Interviewer: What chemical problem does this site pose?

Designer: The target, a tetratricopeptide repeat protein from Triparma laevis, presents a largely hydrophobic helical surface bordered by polar and charged groups. Our two-helix minibinder has to cover the first while accommodating the second. Every structure here is computed, and every verdict on binding is a prediction from the modelled interface, not a measurement.

Interviewer: The target sequence is: MPPVVEKKARGKKKQKKMKKNDPKKLEILDACAALGAACKMVRDWDDVDVVTLGMLSSLGRSLRGNGEYEEATKVHERCLAGRMKVLREDHEDRLATLNNLGVVYDDLNNYEKALELNNIAIVYKCLKNYGKAEELYERALEGYEGPLGKDNKKTKDCAFNFKHCLKATGNEERLVALTTAYPWLNDDK

The starting binder is: MSLKEVEKALKIAAELMEIVIELAKNTTSPESKRKLMKALAKLIDIYDELQKAYKEFEKEEGGKKEE

Structure prediction before any mutation:
Amino acid sequence: MPPVVEKKARGKKKQKKMKKNDPKKLEILDACAALGAACKMVRDWDDVDVVTLGMLSSLGRSLRGNGEYEEATKVHERCLAGRMKVLREDHEDRLATLNNLGVVYDDLNNYEKALELNNIAIVYKCLKNYGKAEELYERALEGYEGPLGKDNKKTKDCAFNFKHCLKATGNEERLVALTTAYPWLNDDK
Amino acid sequence: MSLKEVEKALKIAAELMEIVIELAKNTTSPESKRKLMKALAKLIDIYDELQKAYKEFEKEEGGKKEE
């Protein structure tokens, strides 16, 4: 009987996180900080030509895809400033830069609004005003989902607290909707 | 840090290396070129470090099922 290949089954990943003081995590954090410094250096470099501006535009999109919204904003702003000097207002690359900035501004703004709403919701939850808290958690959750995604810790913590408030108010229809969108909430009670 | 997060960092590091090379091609200042070449050497080291981390995460994910 041939051995069953214990598949590298997709879905059975147990451990993706490193502990805070893990020496390997510290090395990766140092590498990421060095990438940040390199980003700043190339972003701030004087006398870039149109080819380099295209590369900065690509970098800005990659930074957004990695969740680095503040840095992506700065890179796109630099790209726009350079393109404004050499391209007409209606040039497709200049318009694309404006569109990229709009998307990243929306991500950053939505994140900042969600953070504020989440903090206020925590206060109402502590005061046992679960109706107010659930309203604010819902809005915060919507604001986190775009910029951070459903798997981010802030998004998950918000969803968990929202669930708590929905249970406290007996809002069963929304509780079902929430646990459908975030199935892991059913696993942890 | 996840495998996908390390993969994205590798992409950003590669893009930064290409930008530094382009800047070095365009500068006429020997001082600027030395600065850019030093930055490039550091980015190469960062890339190698992140590749090692990527391989470690791949091995850990493959081995975690036995625990």

Each variant mutates the template, the best binder so far. What about tryptophan in place of Ala13, isoleucine in place of Leu16 and methionine in place of Lys65?

Designer: Ala13 touches the target's Leu35, Leu16 nestles among its Ala38, Cys39, Val42 and Leu59, and Lys65 grazes its Lys8. The variant is predicted to bind far worse, with no reliable placement. Tryptophan may overcrowd a small space, though isoleucine's branching could also interfere.

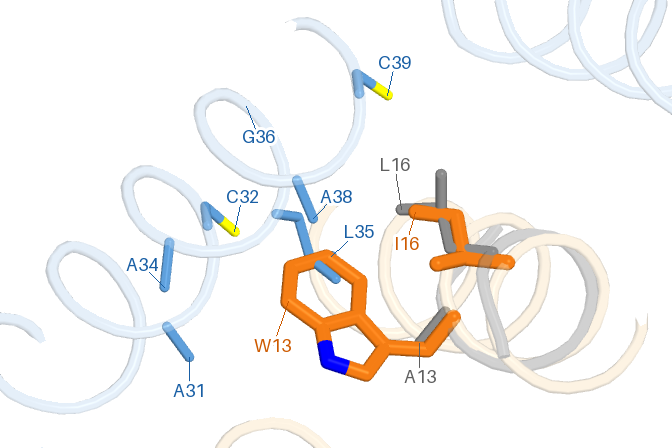
Isoleucine in place of Leu16 and tryptophan in place of Ala13, overlaid on the earlier pose near target Leu35, Ala38 and Cys39, with old side chains gray, new ones orange and target residues blue. Dashes in these pictures mark polar contacts in a single prediction; the description keeps to bonds found in a majority of the models.

Interviewer: And arginine in place of Ala9, glutamate in place of Lys11 and isoleucine in place of Glu15?

Designer: Ala9 brushes the target's Leu35, Lys11 hydrogen-bonds to its Ser62, and Glu15 to its Ser58, Ser62 and Leu59 backbone. Predicted binding is improved, making this the template. Arg9 lies along the target's Cys32 and Leu35 and forms a salt bridge with its Glu68, Glu11 rests against its Ser62, and Ile15 covers its Ser58 and Leu59. Longer reach and one less charge to bury may both help.

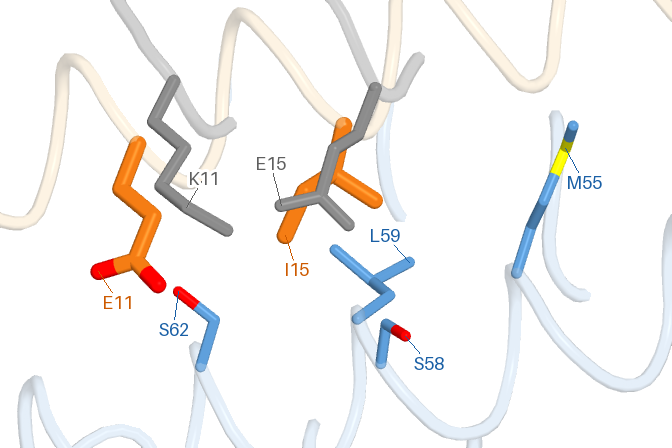
Isoleucine in place of Glu15 and glutamate in place of Lys11, beside target Ser58, Leu59 and Ser62.

Interviewer: What of asparagine in place of Lys8, glutamine in place of Glu22 and leucine in place of Glu31?

Designer: Lys8 touches the target's Gly65 and Asn66, Glu22 meets its Val51 and Met55 near Asp49, and Glu31 has no lasting partner. These mutations are expected to enhance affinity and are carried forward. Asn8, Gln22 and Glu11 hydrogen-bond to the target's Asn66, Asp49 and Ser62 respectively, while Leu31 stays unengaged. Replacing acid-to-acid repulsion with a hydrogen bond plausibly contributes.

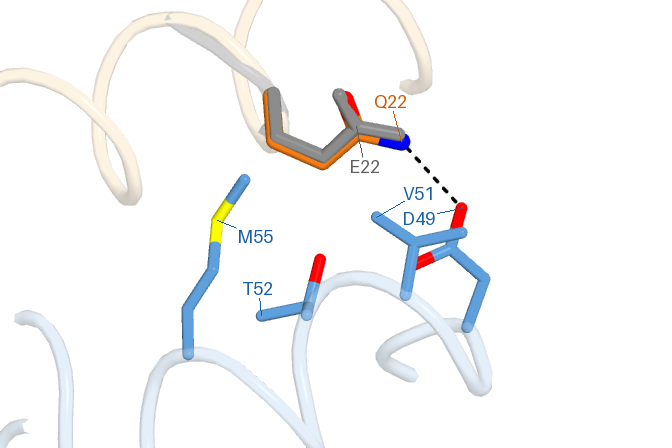
Glutamine in place of Glu22, with target Asp49, Val51 and Met55.

Interviewer: Suppose we put lysine in place of Arg9, valine in place of Ile19 and leucine in place of Ile46?

Designer: Arg9 contacts the target's Cys32 and Leu35, though no longer Glu68. Ile19 meets its Val42, Met55, Leu56 and Leu59, and Ile46 its Ala31, Ala34 and Leu35. This variant underperforms in silico. Lys9 regains the salt bridge and Leu46 keeps the same partners, but Val19 falls short of the target's Leu56 and Leu59. Poorer filling at 19 or altered shape at 46 may be responsible.

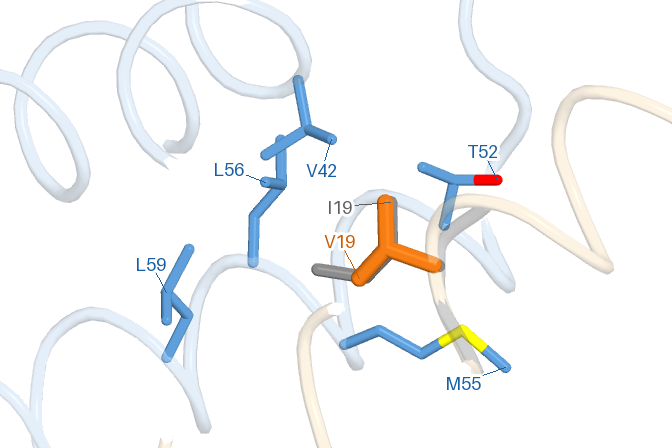
Valine in place of Ile19, amid target Val42, Met55, Leu56 and Leu59.

Interviewer: How about proline in place of Leu16, aspartate in place of Leu36 and alanine in place of Leu50?

Designer: Leu16 occupies the target's central hydrophobic patch, Leu36 leans on its Trp45, and Leu50 makes no consistent contact. Predicted binding is sharply reduced, and no dependable complex emerges. Proline probably disrupts the first helix, while aspartate brings charge to an aromatic contact.

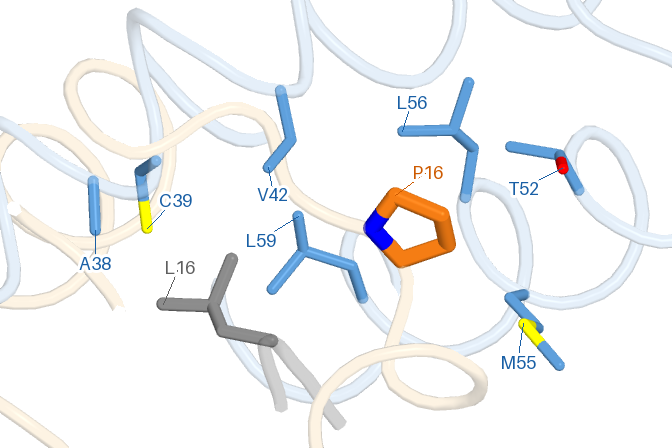
Proline in place of Leu16, overlaid on the earlier pose near target Ala38, Cys39, Val42 and Leu59.

Interviewer: And lysine in place of Glu11 with aspartate in place of Leu23?

Designer: Glu11 hydrogen-bonds to the target's Ser62, and Leu23 touches its Val42, Trp45 and Val48. The pair is expected to reduce affinity greatly, leaving the binder's position uncertain. The starting design accommodates Lys11, so suspicion falls on Asp23, a short acid facing hydrophobic residues.

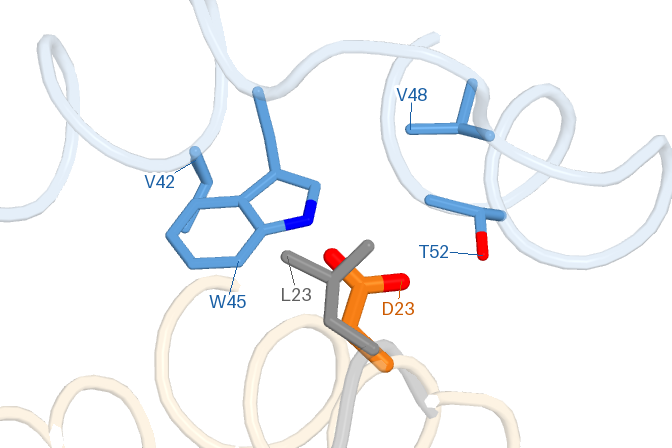
Aspartate in place of Leu23, overlaid on the earlier pose beside target Val42, Trp45 and Val48.

Interviewer: What happens with asparagine in place of Glu11, leucine in place of Lys35 and phenylalanine in place of Ile46?

Designer: Glu11 engages the target's Ser62, Lys35 its Met41 and Trp45, and Ile46 its Ala31, Ala34 and Leu35. The variant is predicted to bind worse. Asn11 preserves the hydrogen bond, but the binder's new leucine misses the target's Met41, and both Phe46 and Ile12 lose the target's Leu35. The ring may fit this shallow surface poorly.

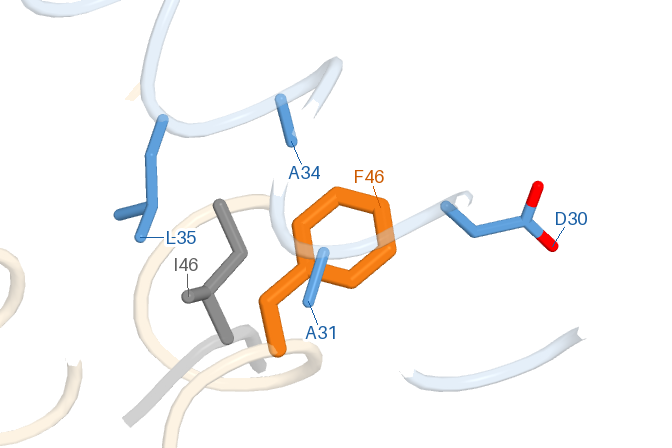
Phenylalanine in place of Ile46, facing target Ala31, Ala34 and Leu35.

Interviewer: Consider leucine in place of Ala39 and valine in place of Glu49.

Designer: Ala39 touches the target's Met41, and Glu49 sits near its Glu27. The variant outperforms in silico and becomes the template. Leu39 spans the target's Ala38 and Met41, while Val49 settles against its Glu27, Ile28 and Ala31. Extra hydrophobic coverage and relief of charge repulsion are both plausible causes.

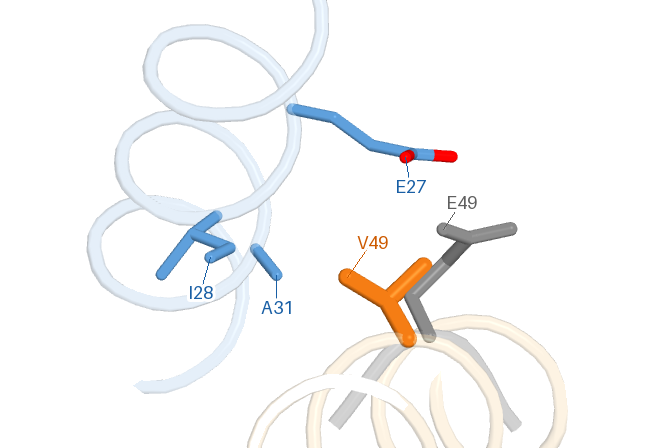
Valine in place of Glu49, with target Glu27, Ile28 and Ala31.

Interviewer: What about arginine in place of Lys52 and arginine in place of Lys64?

Designer: Neither lysine holds a regular contact with the target. Predicted binding is essentially unchanged, so the template stands. Arg64 stays free, while Arg52 forms a salt bridge with the target's Glu27, perhaps too exposed to water to matter.

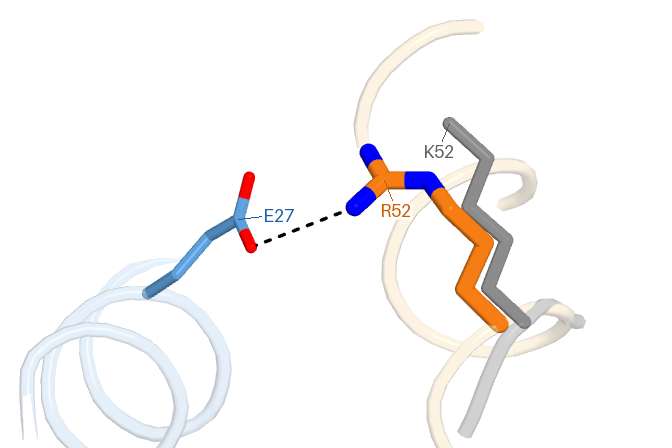
Arginine in place of Lys52, near target Glu27.

Interviewer: And serine in place of Glu5, alanine in place of Glu18 and methionine in place of Phe57?

Designer: Glu5 skims the target's Asn66 and Asn152, Glu18 rests on its Met55, and Phe57 has no stable partner in this template. The variant is predicted to bind about as well and is not kept. Ser5 and Ala18 only graze the target's Asn66 and Met55 respectively, and Met57 stays clear, suggesting these positions are peripheral.

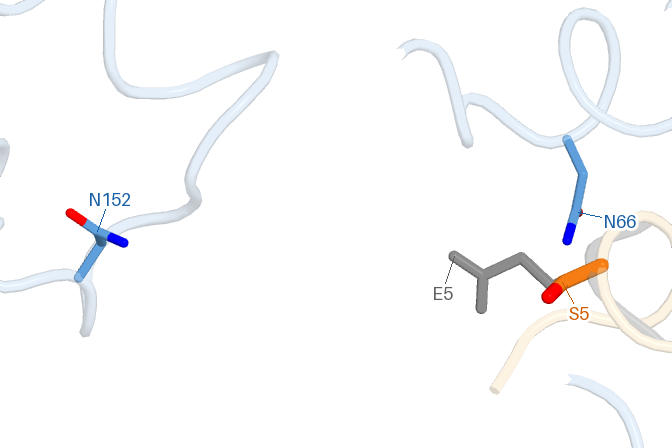
Serine in place of Glu5, near target Asn66 and Asn152.

Interviewer: How about tyrosine in place of Arg9, leucine in place of Glu18 and tryptophan in place of Ile19?

Designer: Arg9 lies on the target's Cys32 and Leu35, Glu18 on its Met55, and Ile19 among its Val42, Met55, Leu56 and Leu59. This combination underperforms badly in silico. Tyr9 adds a hydrogen bond to the target's Glu68, Leu18 scarcely meets its Met55, and Trp19 keeps isoleucine's partners. However, the binder's Glu11 and Gln22 lose their hydrogen bonds, and its Leu16 leaves the target's Ala38. The bulky rings may push the helix out of position.

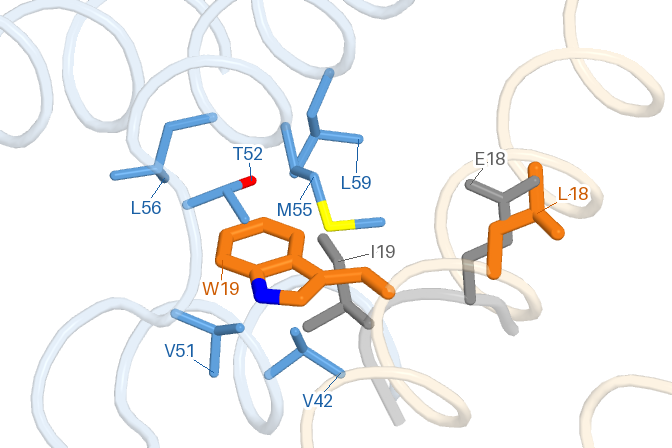
Tryptophan in place of Ile19 and leucine in place of Glu18, by target Val42, Met55, Leu56 and Leu59.

Interviewer: What of alanine in place of Leu3 and glutamate in place of Lys42?

Designer: Neither original residue engages the target consistently. Little change in affinity is expected, and the template remains. The replacements also stay unengaged, which probably explains it, although the binder's Leu16 slips off the target's Leu35.

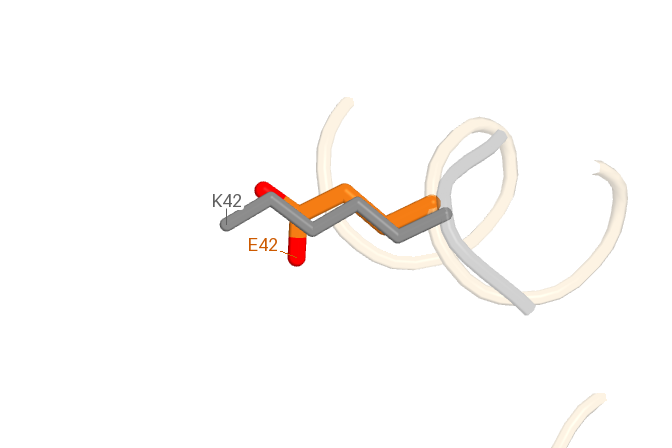
Glutamate in place of Lys42, with no target residue close enough to be drawn.

Interviewer: And leucine in place of Val20, phenylalanine in place of Leu23 and isoleucine in place of Leu36?

Designer: Val20 brushes the target's Val42, Leu23 here meets its Trp45 and Val48, and Leu36 its Trp45. In silico, the variant roughly matches the template, which stays. Leu20 presses against the target's Val42, Phe23 adds its Val42 and Thr52, and Ile36 retains its Trp45. Meanwhile, the binder's Leu16 and Ile19 lose leucine contacts, so gains and losses may cancel.

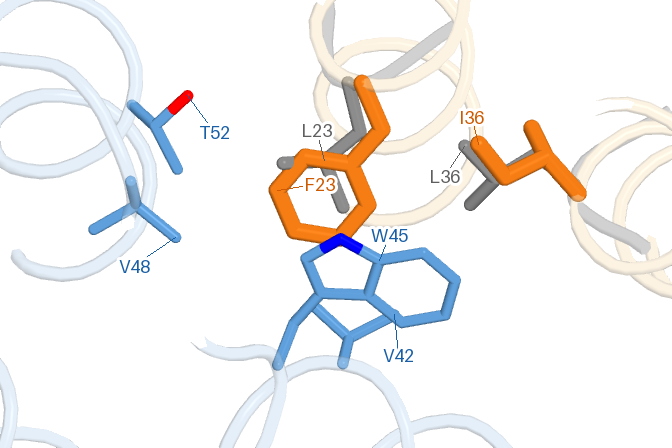
Phenylalanine in place of Leu23 and isoleucine in place of Leu36, around target Val42, Trp45, Val48 and Thr52.

Interviewer: Suppose we put arginine in place of Leu23 and threonine in place of Pro30?

Designer: Leu23 touches the target's Trp45 and Val48, while Pro30 lacks a persistent partner. Predicted binding is about the same, so neither mutation is adopted. Thr30 stays unengaged, and Arg23 lies against the target's Trp45 and hydrogen-bonds to its Asp46 backbone. Unlike aspartate, arginine can presumably cover the ring while holding its charge farther out.

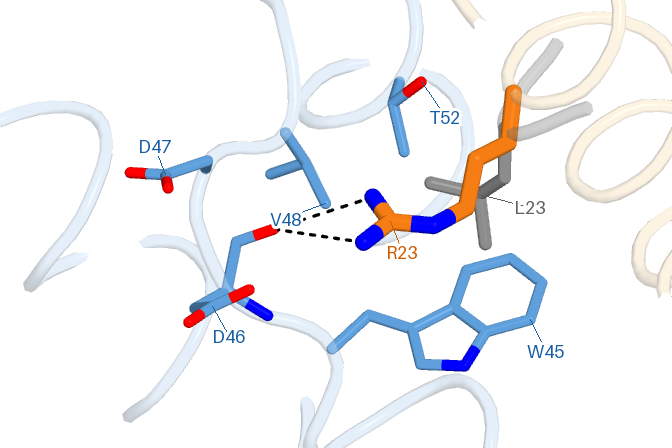
Arginine in place of Leu23, beside target Trp45, Asp46 and Val48.

Interviewer: What about phenylalanine in place of Met1, valine in place of Leu39 and phenylalanine in place of Ile46?

Designer: Met1 touches the target's Cys32, Leu39 its Ala38 and Met41, and Ile46 its Ala31, Ala34 and Leu35. These mutations are expected to reduce affinity. Phe1 adds the target's Ile28 and Leu29, but Val39 loses its Ala38, and Phe46, Arg9 and Ile12 all lose its Leu35. That echoes the earlier Phe46 variant, implicating the ring without isolating it.

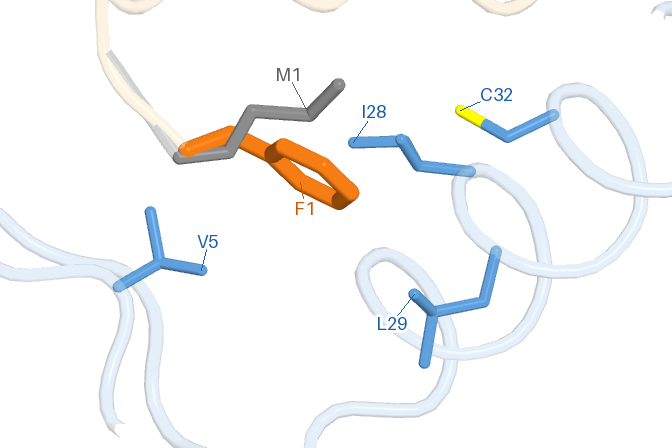
Phenylalanine in place of Met1, with the old binder overlaid on the new pose near target Ile28, Leu29 and Cys32.

Interviewer: Which design comes out best overall?

Designer: The template that gains Leu39 and Val49, retaining Asn8, Arg9, Glu11, Ile15, Gln22 and Leu31. It is predicted to bind far better than the start, with a confidently modelled interface. Its sequence is: MSLKEVENRLEIAAILMEIVIQLAKNTTSPLSKRKLMKLLAKLIDIYDVLQKAYKEFEKEEGGKKEE

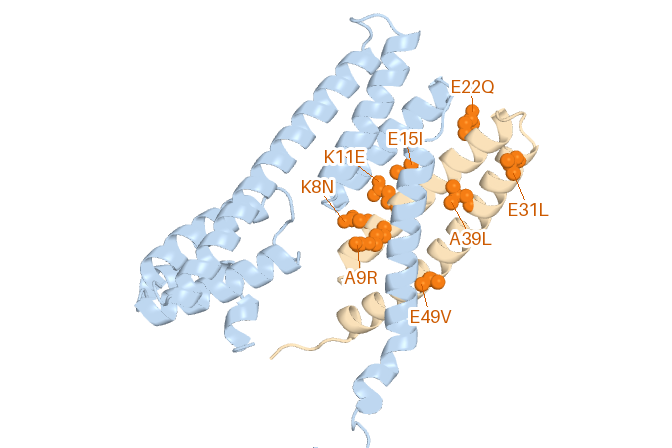
The final complex, with the target pale blue, the binder pale orange and side chains that differ from the start as orange spheres.

Interviewer: What does this target want from a binder?

Designer: The predictions favor medium-sized aliphatic side chains at the center. The binder's Ile12, Ile15, Leu16 and Ile19 cover the target's Leu35, Val42, Met55 and Leu59, while its Leu39, Leu43, Ile46 and Val49 follow the target's helix from Ile28 to Met41. Leu23 and Leu36 cover the target's Trp45, with position 23 also accepting phenylalanine or arginine.

At the edges, they favor hydrogen-bonding partners: Asn8 for the target's Asn66, Glu11 for its Ser62, and Gln22 and Asn26 for its Asp49. Because mutations come in groups, individual blame remains inferred, but the predictions argue against acids facing the target's Glu27, Asp49 or Trp45, proline at binder position 16, and large rings at 13, 19 or 46.